# Designing an antibody Fv against a BrnT family toxin

The target, a bacterial BrnT family toxin (residues unprefixed): MDCEFDPQKSAINKEKHGIDFIEAQQLWQDITALEVPARSETEERYALIAFYNCKIWTVIFTRREGKIRIISCRRARDGEKKAYHNS

The starting Fv (heavy chain H: and light chain L:, each numbered sequentially): VH: EVQLVQSGAEVKKPGESLKISCKGSGYTFANYWIAWVRQMPGKGLEWMGMIRPRYSITRYSPSFQGQVTISADKSITTAYLQWSSLKASDTAMYYCARLGGKRVLAFDYWGQGTLVTVSS VL: DIVMTQTPLSSPVTLGQPASISCRSSQSLLSHLGEIRLSWLQQRPGQPPRLLIYKASNRFSGVPDRFSGSGAGTDFTLKISRVEAEDVGVYYCMQLRQAPFTFGGGTKVEIK

The two are predicted to dock like this:
């Protein structure tokens, strides 16, 4: 997977949410992951809701020229968990 | 209807490179994992790895990691399996297979197979 | 890795009689979604594999109802209620619970 991200934001995400953007790339390995549109004011963004390391996570990303740009990654909210299980 | 059509049989020598193909049709190619499965002569099936073409995400079996390259071209709905340097032990039938969506979650459609023969 | 063990290795069957194939996994195939990630494939002589059963017990489209799957946890069975000549081939169980995805060693069904 061609992936890019801001290394400084990745480090902040690790501190805040317990996962950096290198590790977050593992979410795309979940063959049952749910992809949905995400709110954005300036660009199209997507959320991937996926199972990793015994937890459900939500990664926010955009697409640029065939690459994935990771914006943030956090534990899935209750509504996102329900969507993942019911999809 | 869903179809996976593979490239034709190959006869190669050790050390040569090879890229075989699997063209999908009848469904949204980018949305489904495509796997490669090896069957050595007279033997069972081995999962080599798979690709989800939408993001070009690959996942390899540890036994094949670094031995082959799996890739895809969404614009022509085609997945590829590639060797940089073939060995005689690569002689086998190679299948591509689609991983069905979440409701099925199994390899639901298979290509016809590509026989690769590697001999000196 | 999850090891998949099939028995018997070979199953000679009289036409019209039942056949039963066992598959055992080294770990539970129950997923975090509550699904059993086991499938059964048929490979007729000279043909690619074809999906018969998914999620342990669901018949795939176009598969005759003489094929049925059952089981849970680590023990699974494929049954053919009345074997027909076209059922000759090798049958594989396969798990999609955990990569690397693995197959059973195969069971050859043949007419005696």
């Amino acid at each position: 997977m061609d992936c890019e991200f801001d290394p400084q934001k990745s480090a902040i995400n690790k501190e805040k949410h317990g996962i950096d953007f290198i590790e977050a790339q593992q979410l795309w390995q979940d063959i049952t992951a749910l992809e949905v549109p995400a709110r954005s004011e300036t660009e199209e963004r997507y959320a991937l809701i996926a199972f990793y390391n015994c937890k459900i996570w939500t990664v926010i990303f955009t697409r640029r020229e065939g690459k994935i740009r990771i914006i943030s990654c956090r534990r899935a909210r209750d509504g996102e968990k329900k969507a993942y299980h019911n999809s | 209807e869903v179809q996976l059509v593979q490239s034709g049989a190959e006869v190669k020598k050790p050390g040569e490179s090879l890229k075989i193909s699997c063209k999908g049709s009848g469904y949204t190619f980018a949305n489904y994992w495509i796997a490669w499965v090896r069957q050595m002569p007279g033997k069972g099936l081995e999962w080599m790895g798979m690709i989800r073409p939408r993001y070009s995400i690959t996942r390899y079996s540890p036994s094949f990691q670094g031995q082959v390259t799996i890739s895809a071209d969404k614009s022509i709905t085609t997945a590829y399996l590639q060797w940089s340097s073939l060995k005689a032990s690569d002689t086998a039938m190679y299948y591509c297979a689609r991983l069905g969506g979440k409701r099925v979650l199994a390899f639901d459609y298979w290509g016809q197979g590509t026989l690769v023969t590697v001999s000196s | 890795d999850i090891v998949m063990t099939q028995t018997p290795l070979s199953s000679p069957v009289t036409l019209g009689q039942p056949a039963s194939i066992s598959c055992r996994s080294s770990q539970s195939l129950l997923s975090h979604l509550g699904e059993i990630r086991l499938s059964w494939l048929q490979q007729r002589p000279g043909q690619p594999p074809r999906l018969l059963i998914y999620k342990a017990s669901n018949r795939f489209s176009g598969v005759p109802d003489r094929f049925s799957g059952s089981g849970a946890g680590t023990d699974f069975t494929l049954k053919i209620s009345r074997v027909e000549a076209e059922d000759v081939g090798v049958y594989y169980c396969m798990q999609l619970r955990q990569a690397p995805f693995t197959f059973g060693g195969g069971t050859k069904v043949e007419i005696k």

All structures and binding outcomes here are computational predictions, and none has been measured.

## 1. H:Y55W

Does H:Y55W push predicted affinity up or down?

Up, and this variant becomes the reference. In CDR-H2, tyrosine lies against W28, E35, F61, R63 and I68 and hydrogen-bonds to E35. Tryptophan keeps that bond while resting on W28, L48 and I68. Its larger ring may cover this mostly hydrophobic patch better in the starting loop.

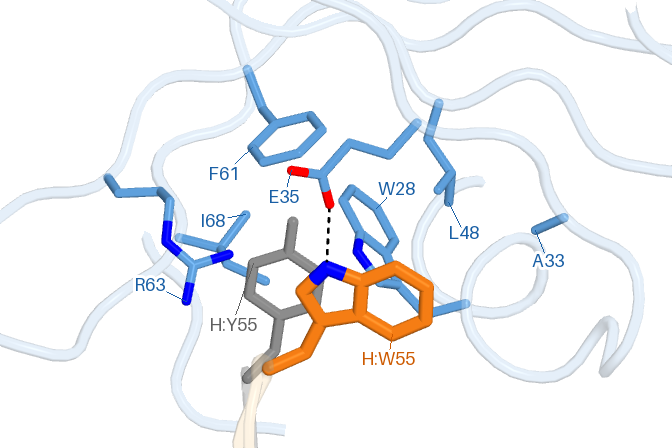
H:Y55W beside W28, E35, L48 and I68, with the old side chain gray, the new one orange and target residues blue. Throughout, dashed lines are the polar contacts of just the one model drawn; the text follows the consensus of the predictions, so the two can differ.

## 2. H:W55Y/L:H32Y/L:E35D

If the binder carries H:W55Y/L:H32Y/L:E35D, does modelled binding get stronger?

No, it weakens greatly. H:Y55 trades L48 for F61. In CDR-L1, L:Y32 keeps histidine's contacts with F51 and Y84 and adds hydrogen bonds to D30 and T32, while L:D35 loses a glancing contact with T32. These contacts do not explain the drop, and no single change can be blamed.

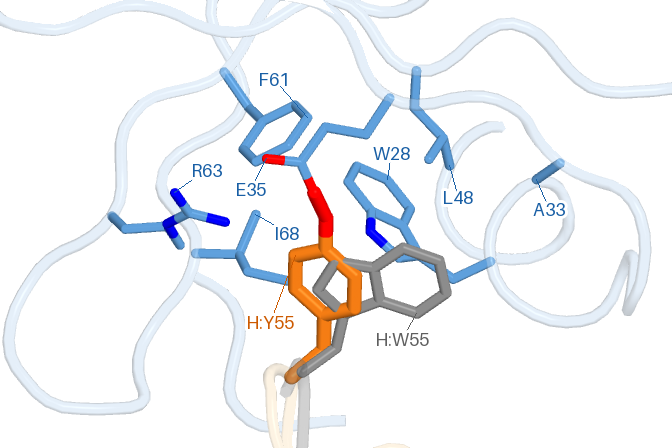
H:W55Y among W28, E35, L48 and F61.

## 3. H:R54P/H:I57Y/L:L33Q

Does H:R54P/H:I57Y/L:L33Q make a weaker predicted binder?

Yes, far weaker. Proline removes the H:R54 salt bridge to E35, and H:Y57 keeps W28 but loses M1. L:Q33 exchanges packing against T32, Y84 and H85 for contact with F51 and a hydrogen bond to Y84, while neighboring L:H32 loses its hold on Y84. Either loop could be responsible.

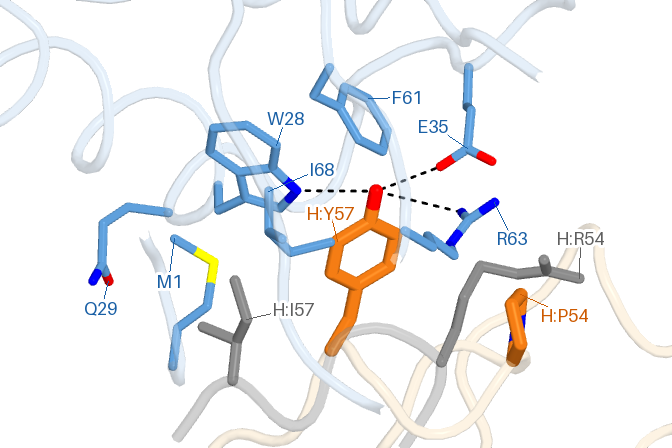
H:R54P/H:I57Y near M1, W28, E35 and R63.

## 4. H:R59S

Suppose someone swaps in H:R59S. Is that an upgrade for computed binding?

Yes, an upgrade, and it joins H:Y55W in the reference. The CDR-H2 arginine leans on Q29 and hydrogen-bonds to its side chain and backbone. Serine keeps a hydrogen bond to Q29, and the H:T58 backbone gains one. The smaller residue plausibly lets the loop settle closer.

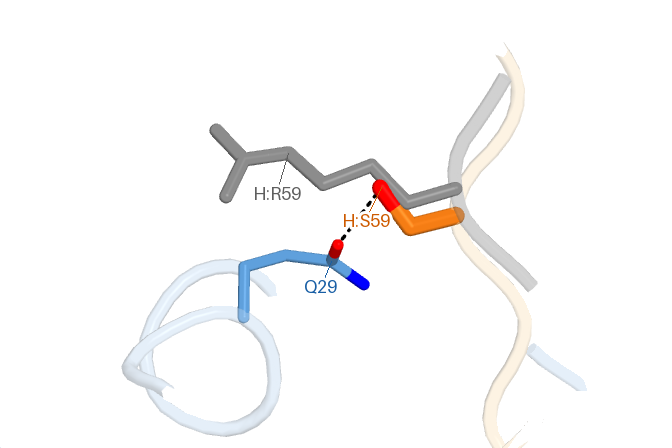
H:R59S next to Q29.

## 5. H:R54N/H:L105H/L:R37H

Should H:R54N/H:L105H/L:R37H go into affinity maturation?

No; it is predicted to undermine binding severely. H:N54 cannot keep the E35 salt bridge. In CDR-H3, leucine covers I31 and T32, whereas H:H105 covers only I31. L:H37, like the arginine before it, only grazes the target. Lost charge pairing and poorer hydrophobic packing may both contribute.

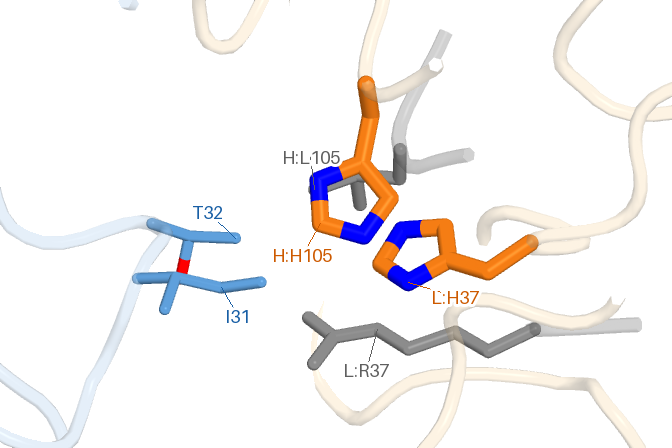
H:L105H/L:R37H beside I31 and T32.

## 6. H:W55E

Which way does H:W55E move predicted affinity?

Down. In the current reference, tryptophan hydrogen-bonds to E35 and lies against E35, Y46, F61, R63 and I68. Glutamate reaches W28 and I68 and forms a salt bridge with R63, but puts negative charge beside E35. Repulsion and the missing ring probably outweigh the new bridge.

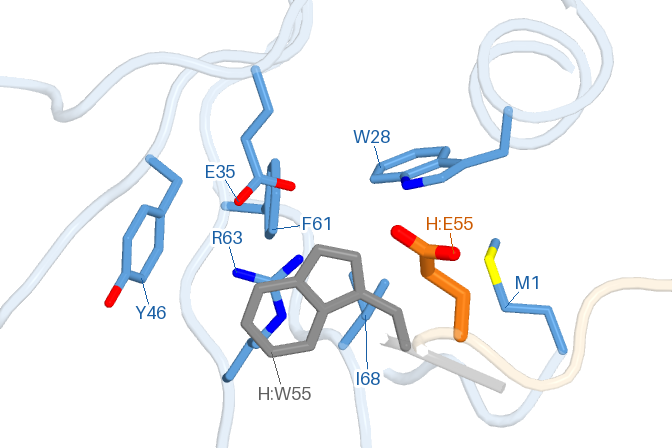
H:W55E among W28, E35, R63 and I68.

## 7. L:E35D

With L:E35D, is binding expected to get stronger?

No, it is expected to stay about the same, so the reference stands. This CDR-L1 glutamate only brushes T32, and the shorter aspartate makes no lasting contact. With the charge conserved, little seems to be at stake.

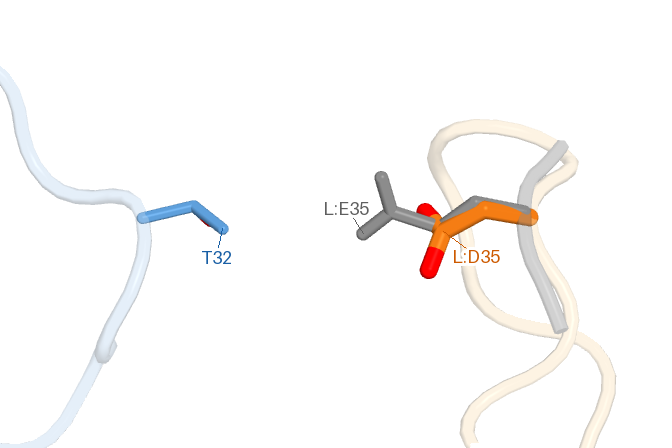
L:E35D near T32.

## 8. H:W33F

Does H:W33F weaken modelled binding?

Yes, it does. Both rings rest on I31 from CDR-H1, but phenylalanine offers less surface. The H:T58 backbone bond to Q29 also disappears, and H:W55 trades packing against R63 for a backbone hydrogen bond. The bulk of H:W33 may help position the neighboring loop.

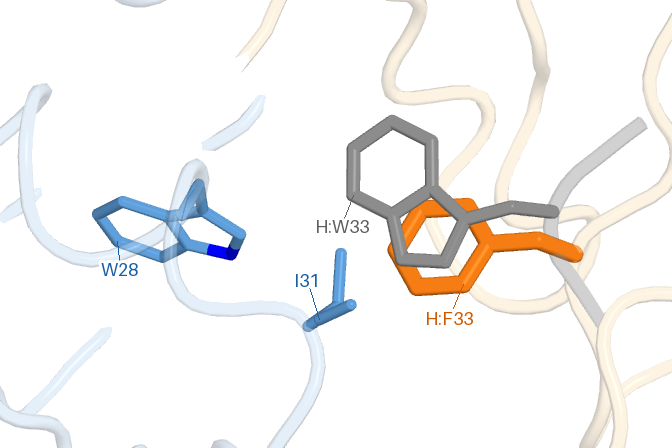
H:W33F beside W28 and I31.

## 9. H:R54Q/L:L33V/L:R37G

Suppose H:R54Q/L:L33V/L:R37G is swapped in. Is that a predicted upgrade?

No, a large downgrade. H:Q54 merely skims E35, with no salt bridge. The shorter L:V33 keeps Y84 but loses T32 and H85. L:G37 gives up faint contacts with I31 and T32, and H:L105 slips off T32. The cost cannot be divided among these changes.

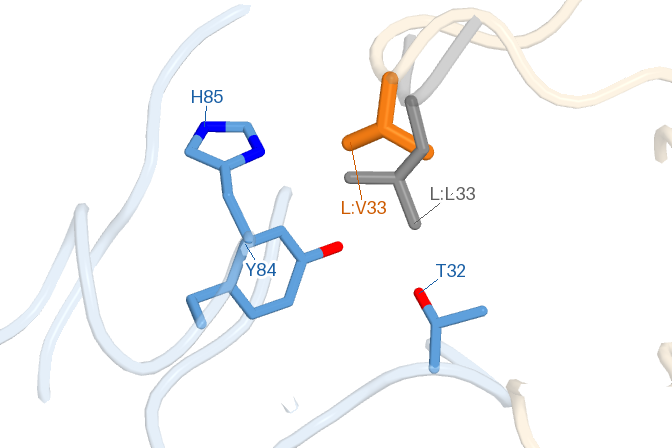
L:L33V near T32, Y84 and H85.

## 10. H:W55Y/H:I57A/L:I36E

Does H:W55Y/H:I57A/L:I36E belong in affinity maturation?

Yes; it is predicted to boost binding, and this variant becomes the reference, retaining H:R59S. H:Y55 keeps the E35 hydrogen bond and sits against W28, E35 and F61. H:A57 gives up most of isoleucine's contact with M1 and W28, while H:S56 gains a backbone-to-backbone hydrogen bond with M1. Neither L:I36 nor L:E36 engages the target steadily. Alanine may make room for the new bond, but no change is isolated here.

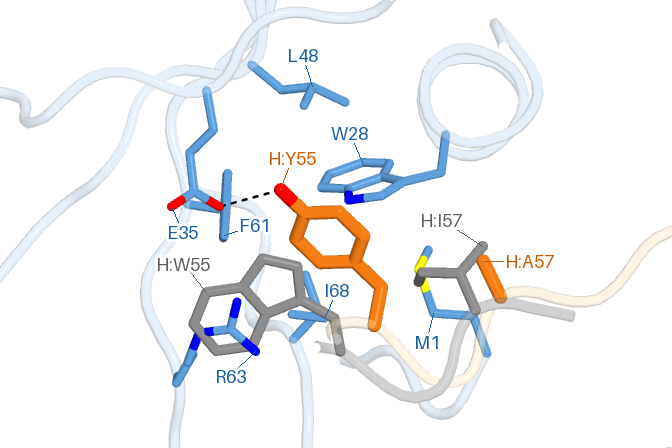
H:W55Y/H:I57A among M1, W28, E35 and F61.

## 11. H:Y55R

Does H:Y55R send computed affinity up or down?

Sharply down. Arginine forms a salt bridge with E35 and a hydrogen bond to the A33 backbone, but abandons tyrosine's contacts with W28 and F61. The H:R54 salt bridge and the H:S56 bond to M1 also vanish. It seems to compete with its neighbor for E35 while leaving the aromatic patch uncovered.

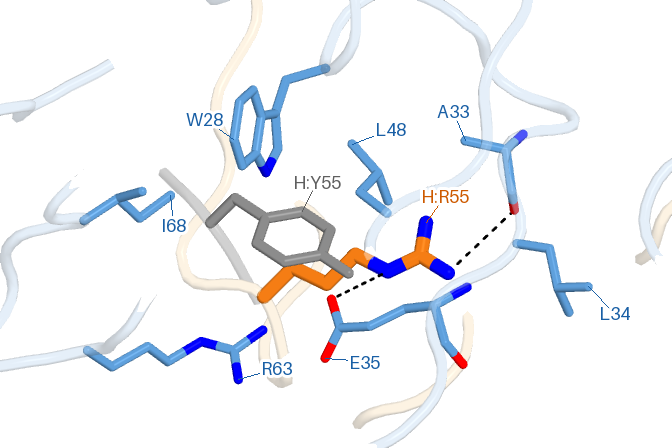
H:Y55R beside W28, A33 and E35.

## 12. H:R54G/H:Y55G/H:T58I

If the binder carries H:R54G/H:Y55G/H:T58I, does predicted binding strengthen?

No, it weakens greatly. The glycines lose the salt bridge and hydrogen bond to E35, along with packing against W28 and F61. H:I58 loses the backbone bond to Q29, H:S56 its bond to M1, and H:W33 its contact with I31. Stripping side chains probably also loosens the loop, though the effects cannot be separated.

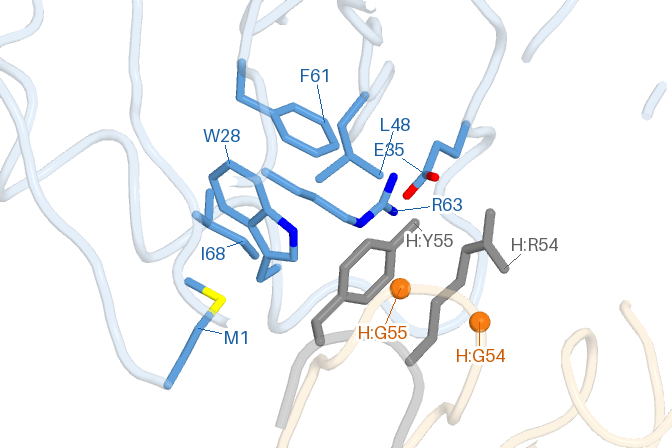
H:R54G/H:Y55G near W28, E35, F61 and R63.

## 13. H:T58S

Does H:T58S make a weaker binder in the prediction?

No, predicted binding is essentially unchanged, and the reference keeps threonine. Both residues hydrogen-bond to Q29 through the backbone, so threonine's extra methyl group appears dispensable.

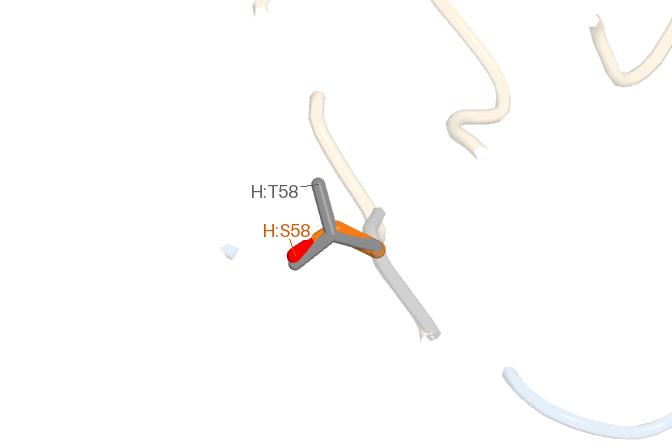
H:T58S, with no target residue close enough to be drawn.

## 14. H:L99T

Suppose H:L99T goes in. Is modelled binding upgraded?

No, it is downgraded. The CDR-H3 leucine rests against I31, whereas the shorter, more polar threonine makes no stable contact. The H:R54 salt bridge is also lost, and new packing between H:K102 and S87 apparently does not compensate. Hydrophobic reach toward I31 seems to matter.

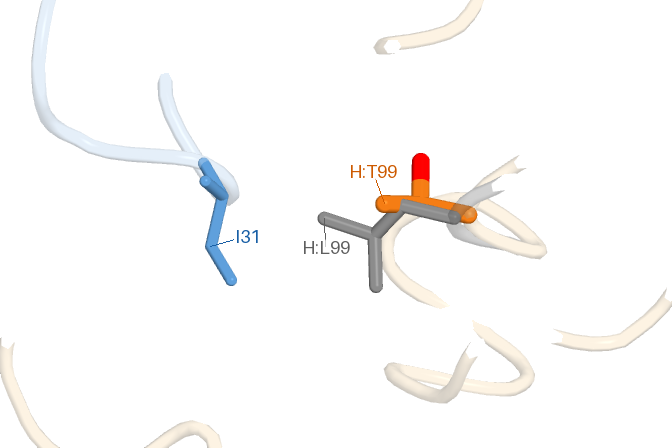
H:L99T next to I31.

## 15. L:H32F

Should L:H32F be taken into affinity maturation?

No; it is predicted to undermine binding severely. Phenylalanine preserves the packing against F51 and Y84 but cannot make histidine's hydrogen bond to Y84. That loss is a likely cause. Tyrosine keeps the bond in variant 2, which also fares poorly, so size may matter too, although other changes cloud that comparison.

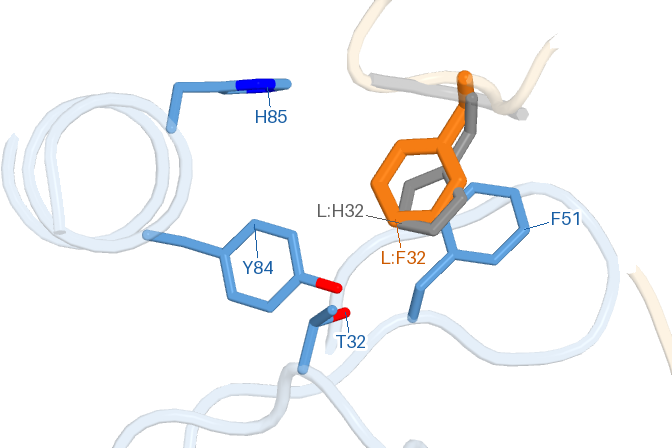
L:H32F among T32, F51, Y84 and H85.

## What the predictions favor

The best design is variant 10, predicted to bind far better than the start and differing from it by H:I57A/H:R59S/L:I36E: VH: EVQLVQSGAEVKKPGESLKISCKGSGYTFANYWIAWVRQMPGKGLEWMGMIRPRYSATSYSPSFQGQVTISADKSITTAYLQWSSLKASDTAMYYCARLGGKRVLAFDYWGQGTLVTVSS VL: DIVMTQTPLSSPVTLGQPASISCRSSQSLLSHLGEERLSWLQQRPGQPPRLLIYKASNRFSGVPDRFSGSGAGTDFTLKISRVEAEDVGVYYCMQLRQAPFTFGGGTKVEIK

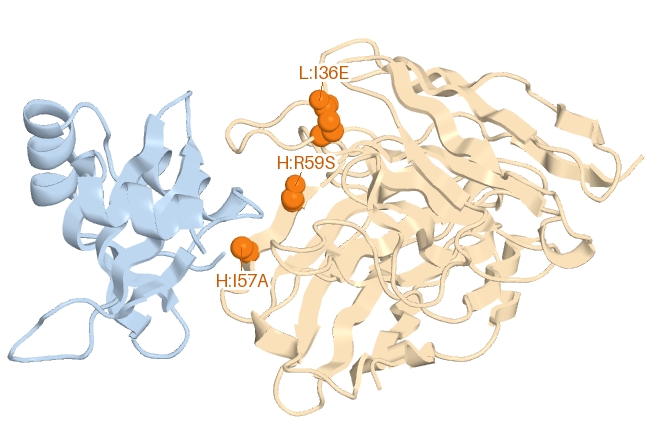
The whole final complex, with the target pale blue, the binder pale orange and side chains that differ from the start as orange spheres.

In CDR-H2, the predictions favor an aromatic hydrogen-bond donor at H:55, facing W28, F61 and E35. Tryptophan wins in the starting loop, while tyrosine serves in the best design. H:R54 supplies a salt bridge to E35, and every variant replacing it fares far worse, though always with other changes. Serine at H:59, and possibly alanine at H:57, seem to make room for backbone bonds to Q29 and M1.

Around I31 and T32, the predictions favor large hydrophobic residues: H:W33, H:L99 and, less certainly, H:L105. At Y84, they favor L:H32, which both packs and hydrogen-bonds, with L:L33 and H:K102 alongside. Conservative changes at L:35 and H:58 are tolerated. The predictions argue against charge at H:55, smaller side chains against I31, and giving up the polar contacts to E35 and Y84.